Engineer: Which surface of the target does this nanobody cover?

Analyst: A mostly helical, partly acidic face of an acylphosphatase from Hyphomicrobiales, along with the neighbouring loops. The structures and binding effects here all come from computer prediction, not from laboratory testing.

Engineer: The target sequence is MSDRSVHVVISGVVQGVGYRAWLSQLADAYELGGWVRNRLTGEVEAVLSGPSEVVAEVLRECHKGPRGARVSSVHVQESRHPVTSPFEVLDTN

The starting nanobody is QVQLQESGGGLVQAGGSLRLSCAASGTYSRIVRMGWYRQAPGKERELVAGILEGGTTKYADSVKGRFTISRDNAKNTVYLQMNSLKPEDTAVYYCAVRPIYDDYSRPRTKYWGQGTQVTVSS

Modelled complex:
Amino acid sequence: MSDRSVHVVISGVVQGVGYRAWLSQLADAYELGGWVRNRLTGEVEAVLSGPSEVVAEVLRECHKGPRGARVSSVHVQESRHPVTSPFEVLDTN
Amino acid sequence: QVQLQESGGGLVQAGGSLRLSCAASGTYSRIVRMGWYRQAPGKERELVAGILEGGTTKYADSVKGRFTISRDNAKNTVYLQMNSLKPEDTAVYYCAVRPIYDDYSRPRTKYWGQGTQVTVSS
């Protein structure tokens, strides 16, 4: 199976810089499923689901983020539960 | 918006080669996906090859080892080198792209070229 789903926690200066909007546009353009949200503790949390090579490309982009972000780490865990489109912005939790 | 200009199609004998080009222009920040599709008479349009901005490629099984996709990110141009052509490769070939924008707007449509005919004679 070539599809992959990952749970991602992005740390650094990543809230208040357009990270969620940026990731949502990117996920749409790559036709990935999933979601993104802010954590109350300051991280950006996401799920990315789709073809493994595309998920890998978007994960590389997550290390850079939008203009204004300063990403210190991207923590990735494999997930068993793919999330199909459309890609969603969820409430802060 | 994006405009696509395709070139390089034509008539070629089996075993021959062609190189397709597609240049993207318009209003966008980056083009994150580019690809070539083809449609033979009576058939549905199918992916031939795709390339991501980071260089990752994907090929239809029927063209692996014969076709090579590449892109020039500075010119926003995608190429398809088609070698060892077979009559089965006869189709209209379309380029397609997915852009992103600096305002993070979420366009959900893929942009298509007008198509270029490739005919491979036996």

Numbering runs sequentially along each chain, with no antibody scheme, and every mutation is in the binder. Judge the Y104->F variant, in CDR3: does predicted binding drop?

Analyst: No, it holds about steady. Y104 lies against the target's A21, W22 and P66. Phenylalanine keeps those contacts and adds G18, so the hydroxyl seems dispensable. The parent sequence, meaning the best so far, keeps tyrosine.

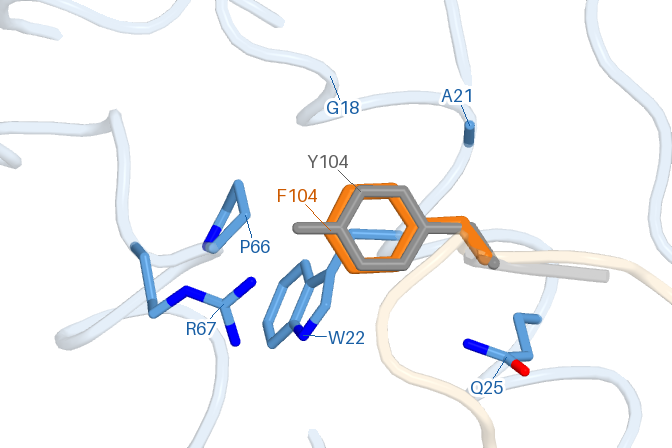
Y104->F near the target's A21, W22 and P66, with the old side chain gray, the new one orange and target residues blue. In every panel, a dashed line is a polar contact in that particular model; some don't hold up in repeat predictions, and the text doesn't count them.

Engineer: Is R108->Y, also in CDR3, predicted to bind more strongly than the parent sequence, or more weakly?

Analyst: More weakly, so it is set aside. R108 forms a salt bridge with the target's D28, which neutral tyrosine cannot do. The variant's placement is uncertain, so that explanation is tentative.

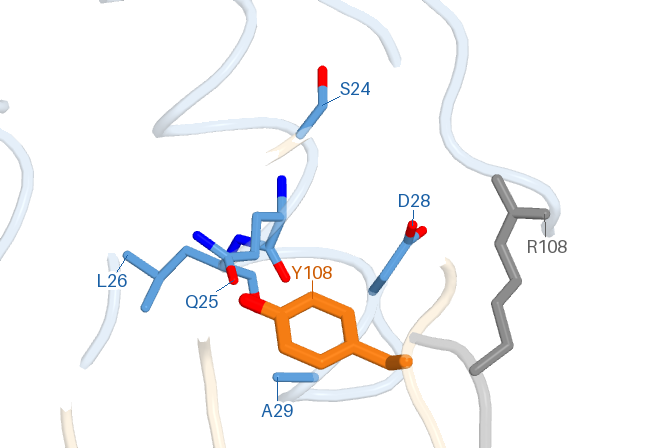
R108->Y, laid onto the earlier design's pose, near the target's Q25, D28 and A29.

Engineer: Might I100->R, in the same loop, be expected to bind more poorly?

Analyst: Yes, far more poorly. I100 rests against the target's Q25. A long, charged side chain may not fit there, though the variant has no reliable binding position to inspect. Isoleucine stays.

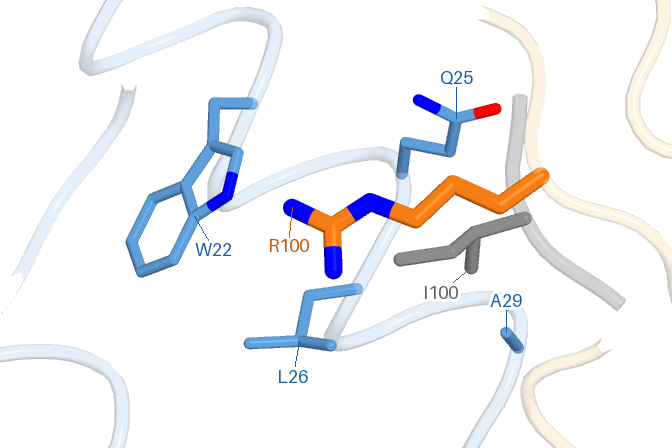
I100->R near the target's W22, Q25, L26 and A29.

Engineer: Judge Y104->L: does predicted binding drop?

Analyst: Yes, it drops. Leucine still touches the target's A21 and W22 but misses P66, and the binder's R106 loses its contact with S24 and its salt bridge to D28. Being hydrophobic is apparently not enough, and tyrosine remains.

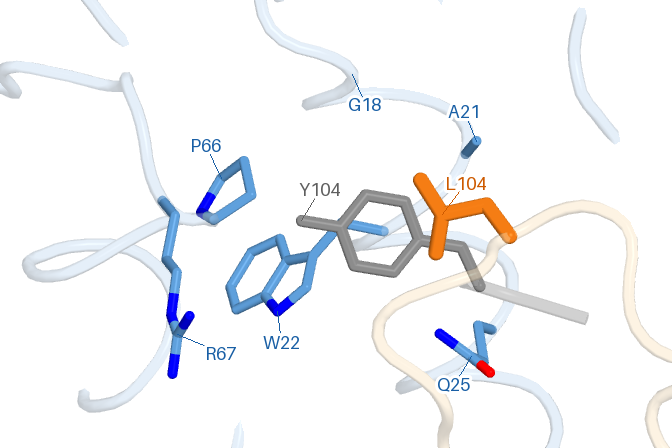
Y104->L near the target's A21, W22 and P66.

Engineer: Which better describes R98->N, early in CDR3: a stronger predicted binder or a weaker one?

Analyst: A stronger one, and it becomes the parent sequence. R98 touches the target's A29 and pairs with its E31. Asparagine gives up that salt bridge but keeps the A29 contact and hydrogen bonds to its backbone. The binder's T109 also settles against target D28, while R108 loses its bridge there. A short, neutral amide may let the loop sit more snugly.

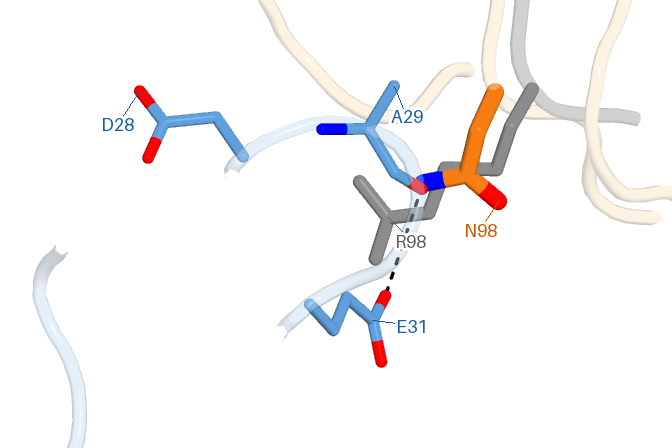
R98->N near the target's D28, A29 and E31.

Engineer: Might I100->P be expected to bind more poorly?

Analyst: Yes, much poorer binding is expected, so I100 stays. The isoleucine's contact with target Q25 gives way to no dependable docking arrangement. Proline restricts the backbone and removes its amide hydrogen, which could distort CDR3.

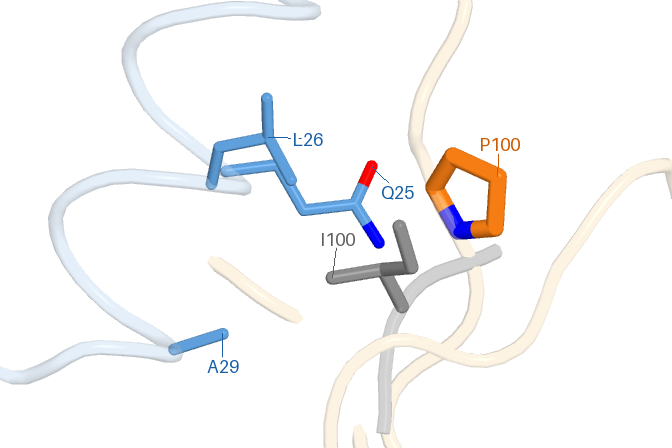
I100->P near the target's Q25, L26 and A29.

Engineer: Judge P107->K, further along CDR3: does predicted binding drop?

Analyst: No, it climbs, and K107 is carried forward. Neither residue touches the target consistently. Elsewhere, the binder's Y101 gains packing on target Q25 and T109 on A29, while R106 stops packing on Q25. Freeing the backbone or adding positive charge near an acidic face might help, but the contacts do not settle which.

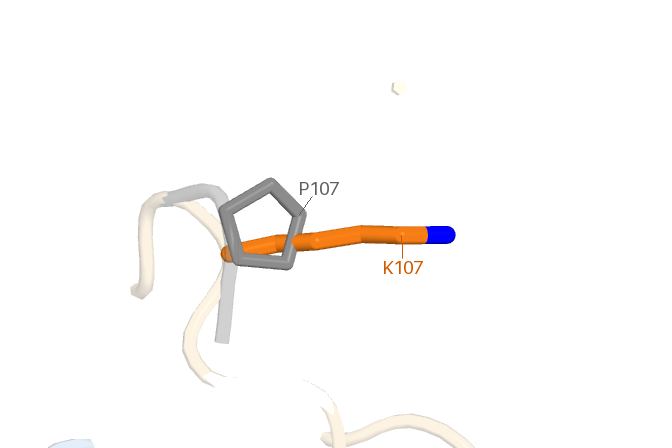
P107->K, with no target residue close enough to draw.

Engineer: Is L52->N, in CDR2, a stronger or weaker binder in the prediction?

Analyst: A weaker one. L52 lies against the target's Y30, V54 and E57, whereas asparagine reaches only Y30. A polar amide probably suits this partly greasy patch less well, and leucine is kept.

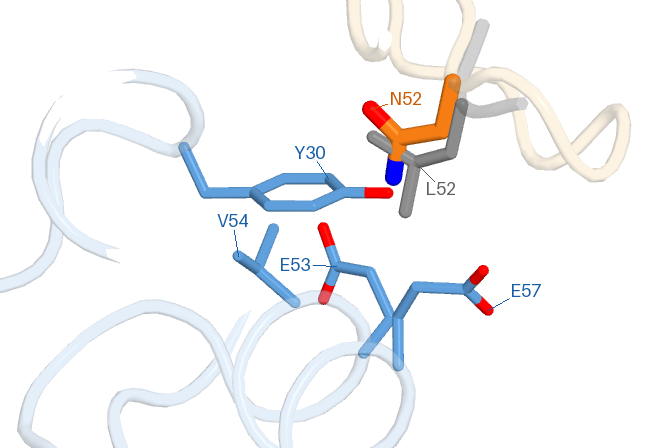
L52->N near the target's Y30, V54 and E57.

Engineer: Might P99->V, in CDR3, be expected to bind more poorly?

Analyst: Yes, poorer binding is expected. Both residues only graze the target's A29. The binder's V32 gains a backbone hydrogen bond to target Y30, but T109 leaves D28. Proline stays, and its value may lie in shaping the loop.

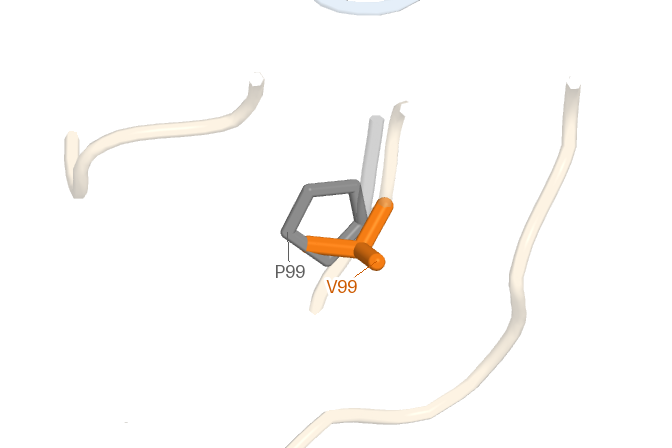
P99->V, with no target residue near enough to be shown.

Engineer: Judge N98->D: does predicted binding drop?

Analyst: Yes, steeply, so N98 remains. Aspartate still touches the target's A29 but loses the hydrogen bond to its backbone and puts negative charge beside E31. The binder's K110 loses a salt bridge to E31, and V32 trades packing on A29 for a backbone hydrogen bond to Y30. Since the two side chains are similar in size, repulsion and the missing hydrogen bond donor are the likely causes.

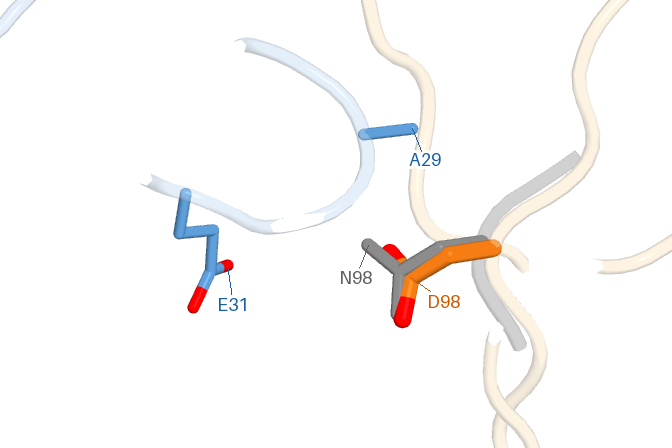
N98->D near the target's A29 and E31.

Engineer: Does T56->I, in CDR2, make a stronger or weaker predicted binder?

Analyst: A stronger one, and the parent sequence takes it on. Both side chains lie against the target's E53, and isoleucine may cover the glutamate's carbon stem better. The binder's L52 actually loses touch with target V54 and E57, so the contacts alone do not explain the gain.

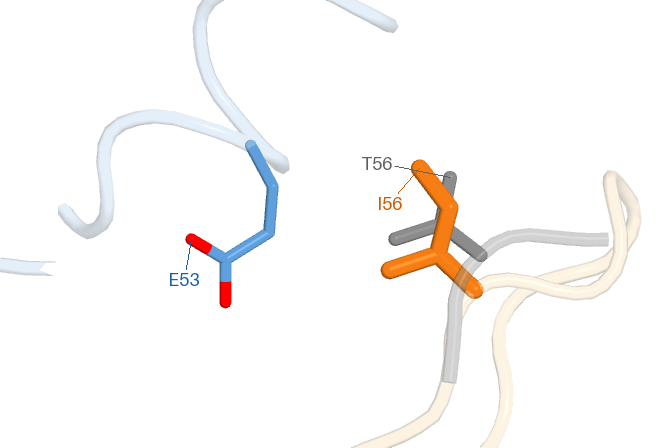
T56->I beside the target's E53.

Engineer: Might I100->T be expected to bind more poorly?

Analyst: No, binding should be similar, and the parent sequence is unchanged. I100 now touches the target's Q25 and L26, and threonine keeps only L26. Both branch close to the backbone, unlike arginine and proline, so a compact, branched shape may be what counts.

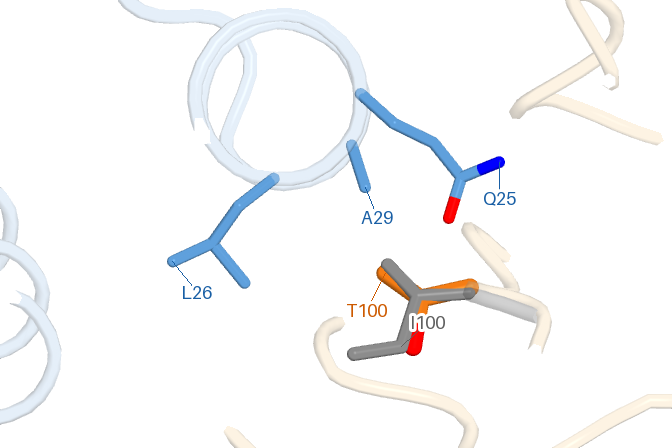
I100->T near the target's Q25, L26 and A29.

Engineer: Judge Y104->H: does predicted binding drop?

Analyst: Yes, it drops, and Y104 stays. Like leucine, the smaller, more polar ring keeps the target's A21 and W22 but misses P66. The binder's R106 gains contacts with target S24, D28 and F87. However, R106 and D103 lose backbone hydrogen bonds to Q25, and N98 loses the hydrogen bond it now makes to E31.

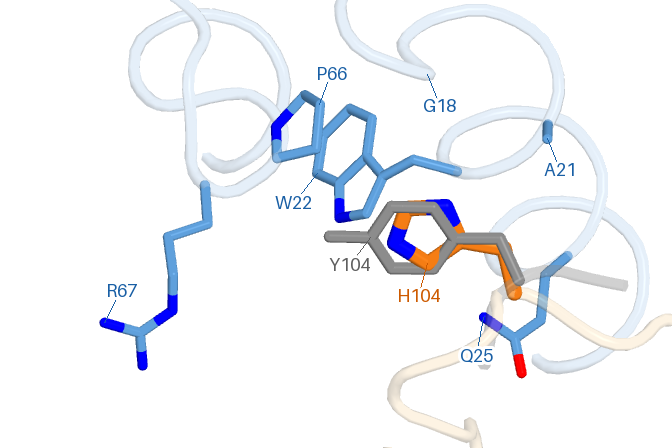
Y104->H near the target's A21, W22 and P66.

Engineer: Is Y104->P predicted to be stronger or weaker than the parent sequence?

Analyst: Far weaker, and it is discarded. Proline leaves the target's W22 and P66 and merely brushes G18, A21 and Q25. The binder's Y101 and D103 lose contacts with Q25, and N98 its bond to E31. Across the variants here, a six-membered aromatic ring seems necessary to span the patch.

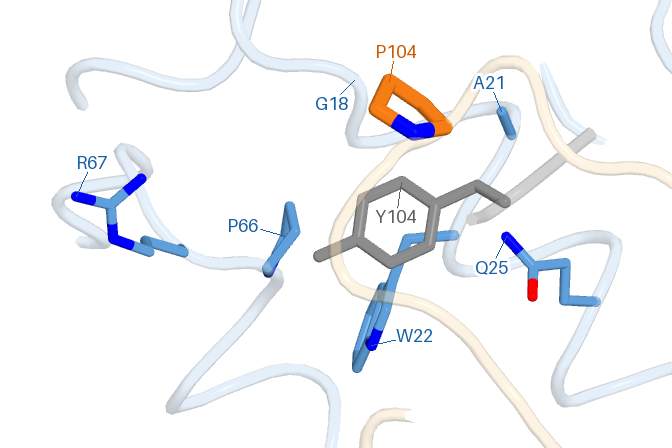
Y104->P near the target's G18, A21, W22, Q25 and P66.

Engineer: Might K110->S, late in CDR3, be expected to bind more poorly?

Analyst: Yes, far poorer binding is expected, so lysine is retained. K110 lies along the target's E31 and forms a salt bridge with it, while short, neutral serine makes no lasting contact. The binder's N98 also loses its hydrogen bonds to A29 and E31, and Y101 its packing on Q25, suggesting that the lysine anchors the loop.

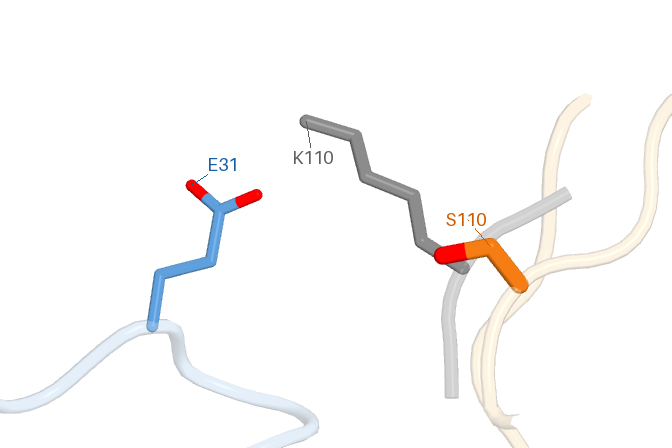
K110->S beside the target's E31.

Engineer: Judge D103->S, in the middle of CDR3: does predicted binding drop?

Analyst: Yes, sharply, and D103 is kept. Its backbone hydrogen bond to the target's Q25 disappears, and serine finds no regular partner. The binder's D102 gains a salt bridge to target R67 and L52 regains V54, but Y101 loses packing on Q25, and R33 and N98 lose contacts with E31. Serine has the same backbone, so the aspartate side chain probably helps hold the loop's shape.

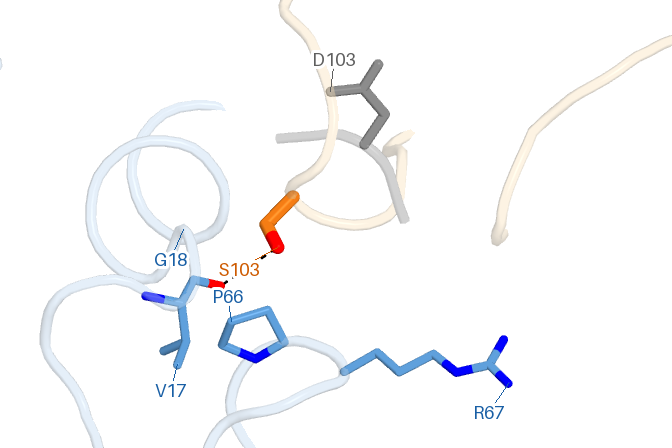
D103->S, with the old binder laid onto the new pose, near the target's V17, G18, P66 and R67.

Engineer: Which describes T109->L, also in CDR3: a stronger predicted binder or a weaker one?

Analyst: A weaker one, so threonine stays. T109 sits against the target's D28 and A29, and leucine also reaches Q25. The binder's V32 and L52 gain contacts, but Y101 loses packing on Q25, R106 its backbone hydrogen bond there, and N98 its bond to E31. The extra bulk may crowd the loop.

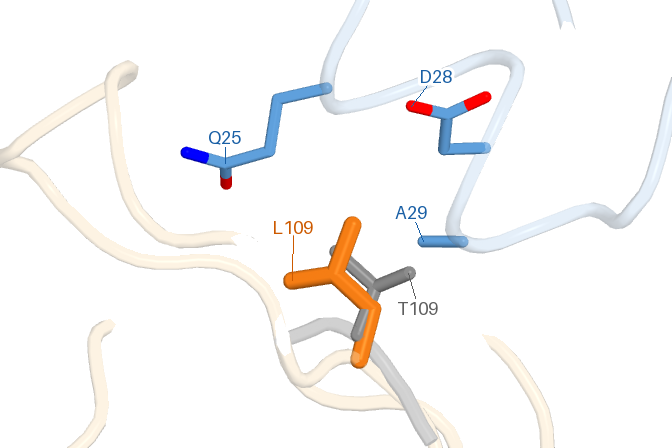
T109->L near the target's Q25, D28 and A29.

Engineer: Which design comes out best overall?

Analyst: The one carrying R98->N, P107->K and T56->I. It is predicted to bind far better than the starting nanobody, with a confidently modelled interface.

Its sequence is QVQLQESGGGLVQAGGSLRLSCAASGTYSRIVRMGWYRQAPGKERELVAGILEGGITKYADSVKGRFTISRDNAKNTVYLQMNSLKPEDTAVYYCAVNPIYDDYSRKRTKYWGQGTQVTVSS

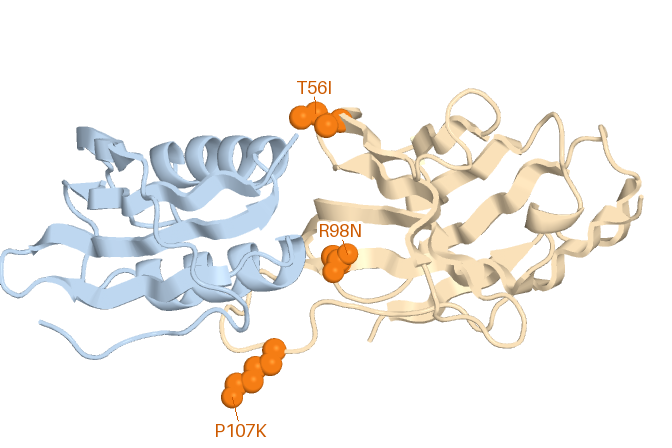
The final complex, with the target pale blue, the binder pale orange and the side chains that differ from the start as orange spheres.

Engineer: What does this target want from a binder?

Analyst: The predictions favor a CDR3 fitted closely along the helix bearing the target's Q25 and A29. That means tyrosine or phenylalanine at binder position 104 to span A21, W22 and P66, a compact, branched residue at 100, and a small one at 109. Near the target's E31, they favor neutral asparagine at 98 and positive lysine at 110. P99 and D103 appear to support the loop, which hydrogen bonds to target Q25, while lysine is preferred to proline at 107.

In CDR2, the predictions favor hydrophobic side chains at 52 and 56, against the target's Y30 and E53. In CDR1, R30 and R33 pair with the target's E61 and E31, though no step tests them. The changes to avoid are negative charge at 98, proline at 100 or 104, arginine at 100, and serine at 103 or 110.